# Editing a minibinder against a Verrucomicrobiales transcriptional repressor

The target is a transcriptional repressor from Verrucomicrobiales, or possibly one domain of it.

Target sequence: MDKEIQDRLDWAIQTCSDRGLRRTKAMRELLKEMITFQRPYTLAELCESEGLRDQCDRATVFRLLGRLVDKGVIRKLGFQERAAYYIFSYPGEHNDYLVCTDCGKIETLSLKCPVETLEKEVMASSGFSGIYHELEFFGQCPACL

Starting binder sequence: QIGVRAYPEGSLKNRFVVDAYDADTGRIFMRLRVRLAKEVSDESLESLMEEFAERLKKLLRSQ

Modelled complex:
Amino acid sequence: MDKEIQDRLDWAIQTCSDRGLRRTKAMRELLKEMITFQRPYTLAELCESEGLRDQCDRATVFRLLGRLVDKGVIRKLGFQERAAYYIFSYPGEHNDYLVCTDCGKIETLSLKCPVETLEKEVMASSGFSGIYHELEFFGQCPACL
Amino acid sequence: QIGVRAYPEGSLKNRFVVDAYDADTGRIFMRLRVRLAKEVSDESLESLMEEFAERLKKLLRSQ
């Protein structure tokens, strides 16, 4: 396993433990999947991942996601009434996302964030610290064209 | 023509959304979800929303 991935996984597991969650194999496998591939996941996709598909039922994965969102280890994204997506939330980092307005698919955008300086400017002018963001771009994915 | 609007995300005073949209069609093409480490006053939240909206509008119109 990549050193960076292992470091992020270690942080996530320790953070869960520090915030009162019991360490389980399901939790480790879910976080490992999300950290390894660094993309948004639906509940269905996580349930079908190699580490989980024969280990947990859907209800167990859903409850785990809820606890991880509540504790701030992962984040929940959604577009209107479409299926929710979940992303790994590492401190001081953010990703930009592409959202298909037709099918609701969400993909990570790997380009440099166009509004990064805006956040810094607002912190400087307001005196606030601890501001962070996620950025979503809406359009049609190639499969829906 | 680019429009920008900001609004609270739920009832907590530590989060808001800034949408950019095509003023001719009304379609949203960009959504900025902003989070604060701590809750703030209603006045501070509104001020931050206005500042983010104005700066985003300037950024997008300069392209």

All structures and binding outcomes here are computational predictions, and none has been measured.

The binder has 63 residues. Its third strand pairs with the target's strand from Tyr132 to Phe138 through backbone hydrogen bonds, while its helix lies against target residues including Val115, Leu118, Val122 and Phe128. Below, residues numbered above 63 belong to the target, as does Arg19, and all others belong to the binder. Each variant is made from the running best, initially the starting design.

## R35K and F52I

Arg35, on the binder's third strand, makes a backbone hydrogen bond with Tyr132 and rests against both that residue and the positively charged Arg75. Phe52, on the helix, touches Leu118, Glu119, Val122 and Ile131.

The R35K/F52I variant is predicted to bind about as strongly as the starting design, which stays the running best. Lys35 keeps the backbone bond and still places a positive charge near Arg75. Ile52 reaches only Val122, which Glu51 no longer touches. The contacts do not explain why this thinner packing is tolerated.

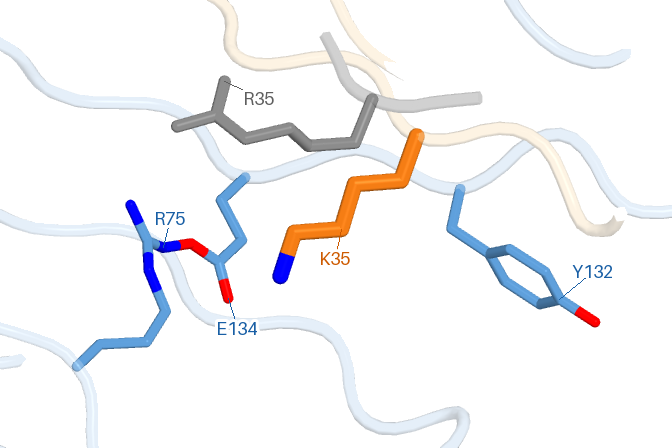
R35K is shown with target Arg75, Tyr132 and Glu134, the old side chain in gray, the new in orange and the target's residues in blue. Dashes in these pictures mark polar contacts in a single prediction; the text goes by what most predictions agree on, which may be fewer bonds.

## R35I and L59F

These edits remove the charge of Arg35, beside the target's Arg75, and enlarge Leu59, a helix residue touching Val115.

Next to the running best, the variant is modelled to bind about equally well, and it is not kept. Ile35 holds the backbone bond to Tyr132 and lies against His133 and Glu134, while Phe59 shifts to Pro114. Both exchange one set of contacts for another, and relieving the charge repulsion seems insufficient in this pairing.

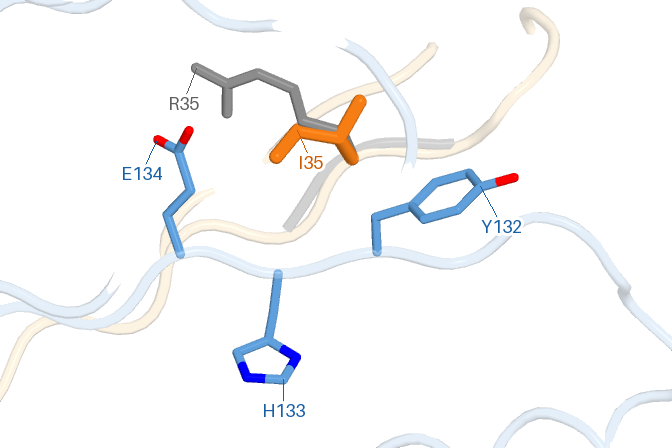
R35I is shown with target Tyr132, His133 and Glu134, the old binder superimposed on the new pose.

## L32W and F52L

Leu32, on the pairing strand, touches the target's His133 and Leu135. Phe52 covers the patch around Leu118 and Val122.

With L32W and F52L, predicted affinity roughly holds, so the starting design remains. Trp32 adds contacts with Val115, Leu118 and Glu119, including a hydrogen bond to the last. Leu52 retains only Val122, and Glu51 lets go of Val122 and Ser125. The tryptophan may compensate by covering surface that the smaller leucine vacates.

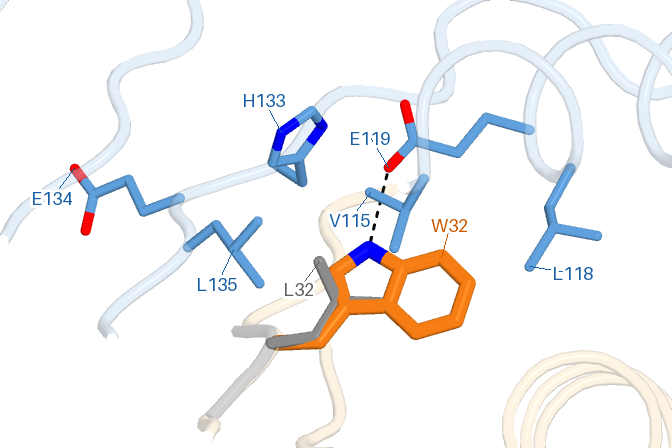
L32W is shown among target Val115, Leu118, Glu119, His133 and Leu135.

## R31E and R55F

Arg31 pairs its backbone with the target's Glu136 and lies across Glu136 and Phe138. Arg55, on the helix, touches Leu118 and forms a salt bridge with Glu121.

Introducing R31E and R55F decreases the computed affinity, and both are dropped. No reliable pose emerges, so the new contacts are unknown. Repulsion between Glu31 and Glu136 is plausible, but the edits cannot be separated.

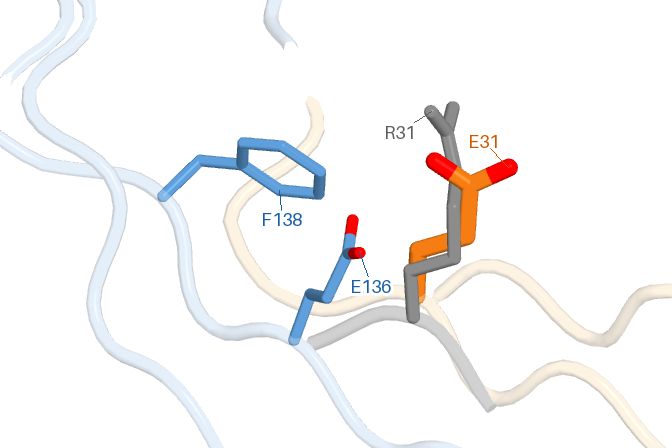
R31E is shown with target Glu136 and Phe138.

## R33H and R35W

Arg33, on the pairing strand, has a backbone bond to the target's Glu134 and a salt bridge to Glu136. Arg35 projects from the same face toward Arg75 and Tyr132.

The R33H/R35W variant is predicted to bind far more strongly and becomes the running best. Both backbone bonds survive. His33 touches Leu77 and Glu134 and hydrogen-bonds to Glu136. Trp35 spreads over Arg75, Ser89, Tyr90, Pro91 and Tyr132 and hydrogen-bonds to Glu134. Elsewhere, Ser11 gains a bond to Asp70, Arg15 meets Gly72, and Ser44 meets Phe128.

The pair probably helps by replacing positive charge near Arg75 with rings that both pack and form hydrogen bonds, though neither edit is tested alone.

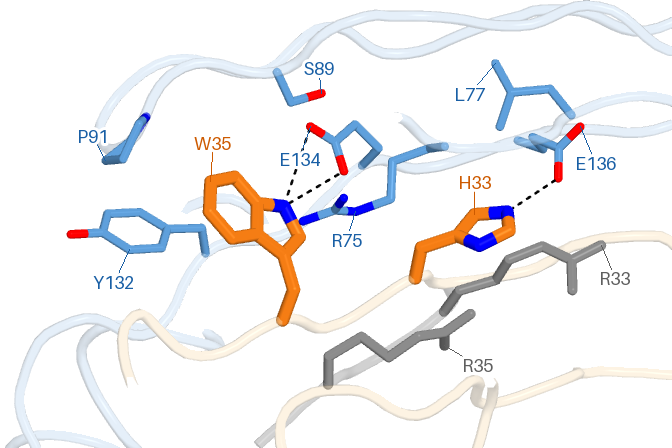
R35W and R33H are shown with target Arg75, Leu77, Ser89, Pro91, Tyr132, Glu134 and Glu136.

## M30K

Met30, on the pairing strand, nestles against the target's Leu135 and Phe137.

Next to the running best, the M30K variant is expected to bind far worse, and it is discarded. The binder cannot be placed with confidence. A likely cause is the cost of stripping water from a charged lysine to seat it against hydrophobic side chains.

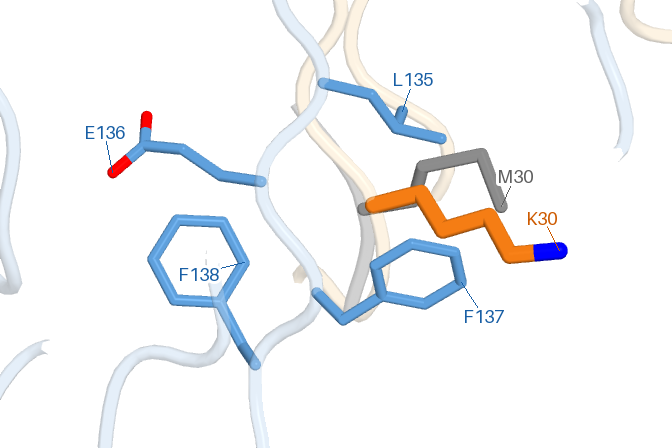
M30K is shown beside target Leu135 through Phe138.

## S44D

Ser44, on the binder's helix, touches the target's Phe128.

As a result of S44D, predicted affinity increases, and the edit joins the running best. Asp44 touches the same phenylalanine, so the contacts leave the gain unexplained. Aspartate often stabilizes the beginning of a helix, which is one possibility here.

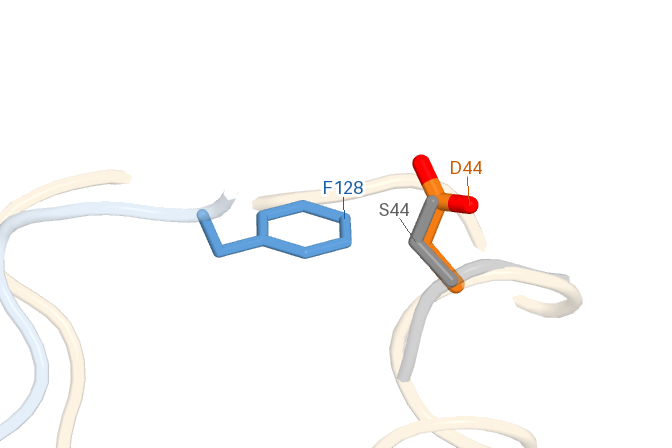
S44D is shown with target Phe128.

## H33R and E51R

His33 lies against the target's Leu77 and Glu134 and hydrogen-bonds to Glu136. Glu51, on the helix, touches Val122 and hydrogen-bonds to Ser125.

Introducing H33R and E51R sharply decreases the modelled affinity, and neither is kept. Arg33 recovers the Glu136 salt bridge but presses against Arg75. Arg51 retains its predecessor's contacts and adds Ser126, while Ser11, Leu12 and Arg15 each lose contact they had with the target. Repulsion from Arg75 may outweigh the salt bridge, although the charge reversal at position 51 could also contribute.

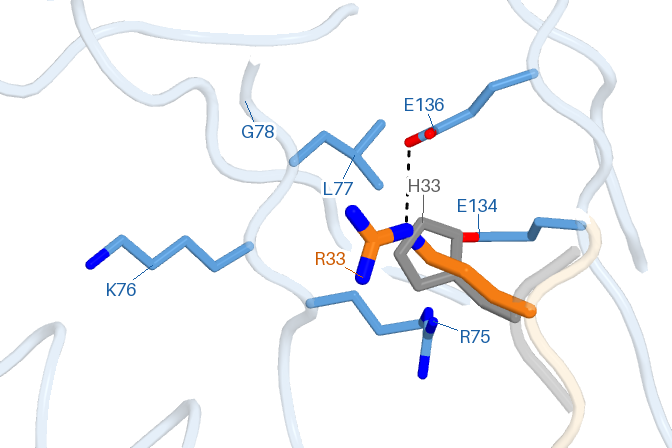
H33R is shown with target Arg75, Leu77, Glu134 and Glu136.

## S11K and W35Y

Ser11, in a binder loop, hydrogen-bonds to the target's Asp70. Trp35 spans Arg75, Tyr132 and the loop from Ser89 to Pro91.

The S11K/W35Y variant is predicted to bind much less strongly and is set aside. Lys11 finds no lasting partner, and Leu12 leaves Arg19 and Lys71. Tyr35 hydrogen-bonds to Arg75 and touches Tyr132 and Glu134, but misses the target loop. The smaller ring, the loosened binder loop or both may be responsible.

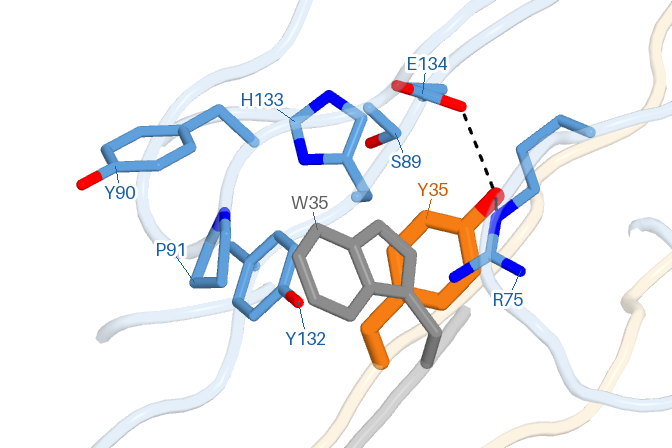
W35Y is shown with target Arg75, Ser89, Tyr90, Pro91, Tyr132 and Glu134.

## H33R and W35R

These edits restore the starting arginines, replacing His33 beside the target's Leu77 and Trp35 over Arg75 and the Ser89 to Pro91 loop.

Against the running best, this variant is computed to bind far worse, so His33 and Trp35 stay. Both arginines sit close to Arg75, the target loop is uncovered, and Ser11 loses hydrogen bonds to Asp70. Backbone pairing persists and the Glu136 salt bridge returns, suggesting that these cannot offset the repulsion and lost packing.

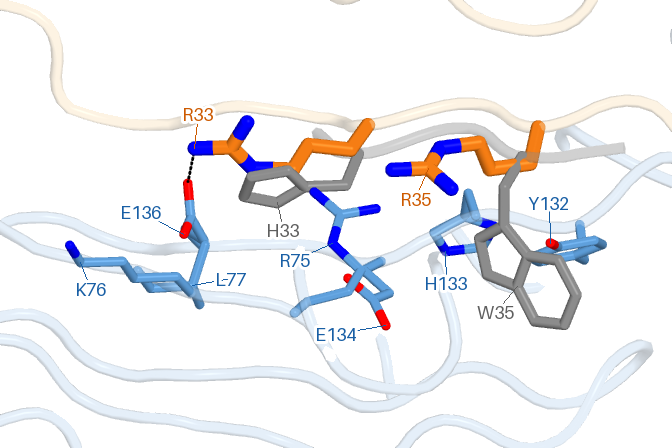
W35R and H33R are shown with target Arg75, Leu77, Tyr132, Glu134 and Glu136.

## K57L

Lys57 sits on the binder's helix and has no consistent contact with the target.

After K57L, predicted affinity is about the same, and the edit is not carried forward. Leu57 also stays clear of the target, which probably explains why its chemistry matters little.

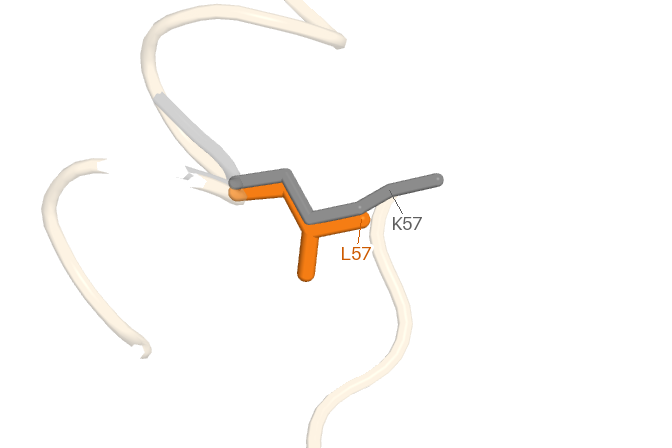
K57L is shown with no target residue near enough to draw.

## F52E

Phe52 extends from the binder's helix onto the target's Leu118, Glu119, Val122 and Ile131.

Introducing F52E lowers the predicted affinity, so Phe52 stays. Glu52 keeps Val122 and hydrogen-bonds to His133 but loses the rest of the patch. Trp35 also loses its Ser89 contact and its bond to Glu134. Since isoleucine and leucine are tolerated in the earlier pairs, the trouble is probably negative charge on a mostly hydrophobic surface beside Glu119.

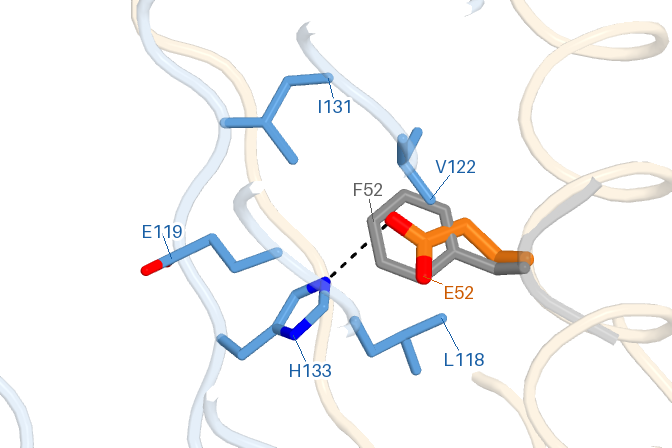
F52E is shown with target Leu118, Glu119, Val122, Ile131 and His133.

## E51D and F52L

Both edits shrink helix side chains. Glu51 contacts the target's Val122 and Ser125, and Phe52 covers the adjoining patch.

The E51D/F52L variant is expected to bind far less strongly and is dropped. Asp51 keeps the Ser125 bond but loses Val122, while Leu52 touches only Leu118 and Val122. F52L is tolerated alongside L32W in the starting design, so this loss may reflect the absence of that tryptophan, the shorter Asp51, or thinner packing at adjacent positions.

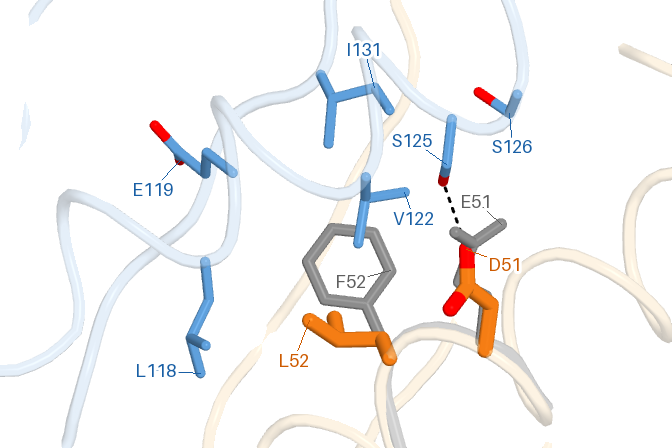
F52L and E51D are shown with target Leu118, Glu119, Val122, Ser125 and Ile131.

## G10R

Gly10, in the binder loop beside Ser11, only grazes the target's Asp70.

Next to the running best, the G10R variant is modelled to bind about equally well, and it is not adopted. Arg10 forms a salt bridge with Asp70, and Glu9 forms another with Arg75. However, Ser11 loses hydrogen bonds to Asp70 and Leu12 leaves Arg19, so gains and losses appear to cancel.

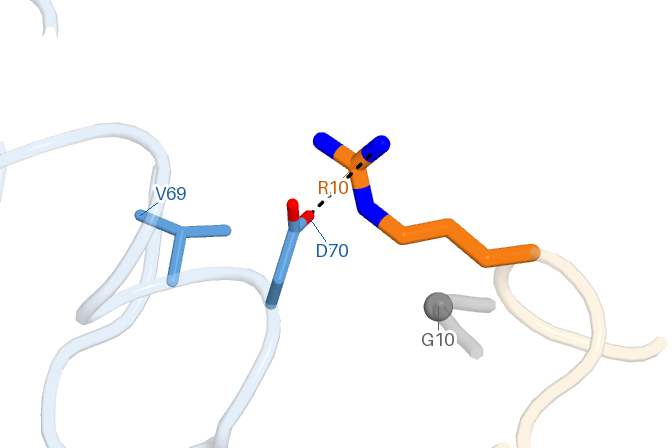
G10R is shown with target Val69 and Asp70.

## R15Y and R55D

Arg15, on the binder's second strand, touches the target's Gly72 and hydrogen-bonds to the backbone of Val69 and Asp70. Arg55 rests on Leu118 and forms a salt bridge with Glu121.

As a result of R15Y and R55D, computed affinity increases, making this the running best. Tyr15 lies against Arg75, and Asn14 gains a hydrogen bond to the backbone of Lys71. Asp55 keeps Leu118 without the salt bridge, which therefore seems dispensable. Another neutral ring beside Arg75 may be the benefit, but the credit belongs to the pair.

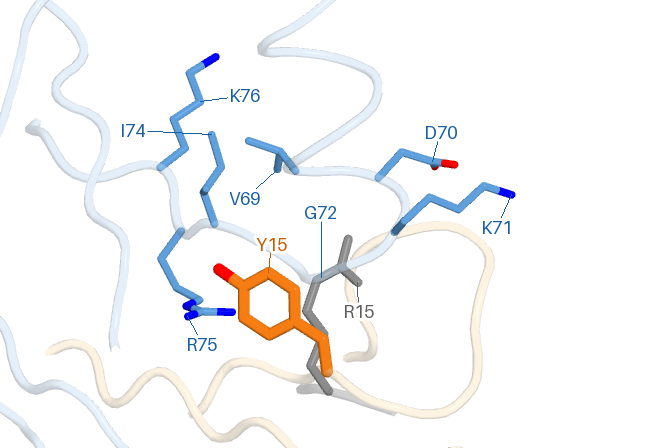
R15Y is shown with target Val69, Asp70, Lys71, Gly72 and Arg75.

## G10Y and D44Y

Gly10 lies in the loop at the edge of the target's Asp70, and Asp44, on the helix, touches Phe128.

Introducing G10Y and D44Y greatly decreases the predicted affinity, and both are discarded. Tyr44 keeps Phe128 and adds a bond to the backbone of Ser126. Tyr10 has no stable partner, and Ser11 loses its bonds to Asp70, including the one between their backbones. Replacing the flexible glycine may distort the loop, and whatever Asp44 contributes is probably lost too.

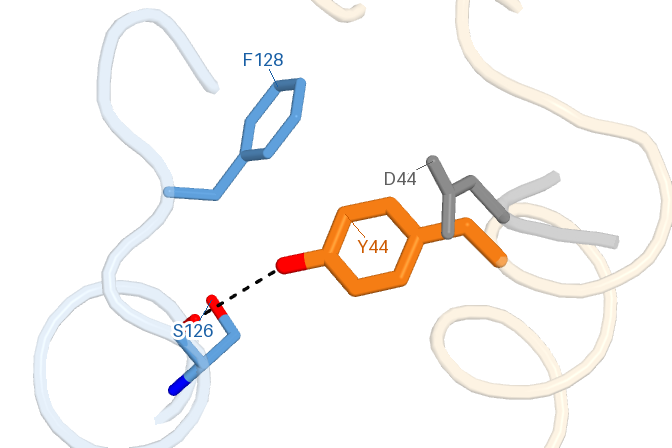
D44Y is shown with target Ser126 and Phe128.

## The final design

The overall best carries R15Y, R33H, R35W, S44D and R55D. Its interface is modelled with confidence, and it is predicted to bind far more strongly than the starting design.

Final binder sequence: QIGVRAYPEGSLKNYFVVDAYDADTGRIFMRLHVWLAKEVSDEDLESLMEEFAEDLKKLLRSQ

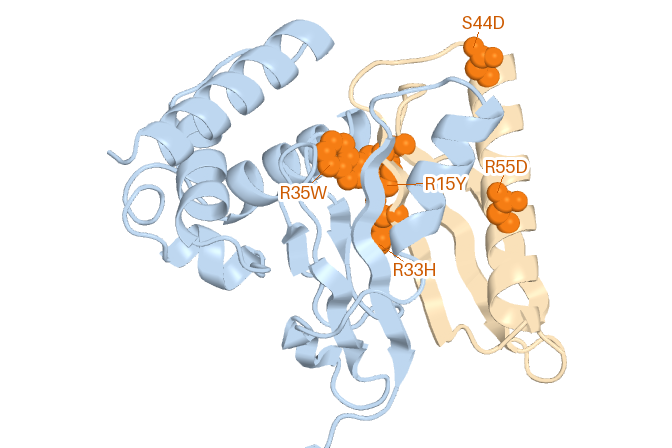
The final complex is shown with the target in pale blue, the binder in pale orange and the side chains that differ from the start as orange spheres.

## What this target wants from a binder

The predictions favor a strand that pairs with the target's Tyr132 to Phe138 through the backbone of binder positions 29, 31, 33 and 35. Around the target's Arg75, they favor neutral rings: histidine at 33 together with tryptophan at 35, and tyrosine at 15, tested only alongside aspartate at 55.

They also favor hydrophobic side chains at 30, against Leu135 and Phe137, and at 52, against Leu118, Val122 and Ile131. Aspartate is preferred to serine at 44. Glu51 and the loop that brings Ser11 to Asp70 seem worth preserving, though that evidence comes from paired edits.

The designs to avoid, by these predictions, put lysine at 30 or glutamate at 52, return arginines to 33 and 35, or shrink 51 and 52 together. An added salt bridge or hydrogen bond should be weighed against the contacts it displaces.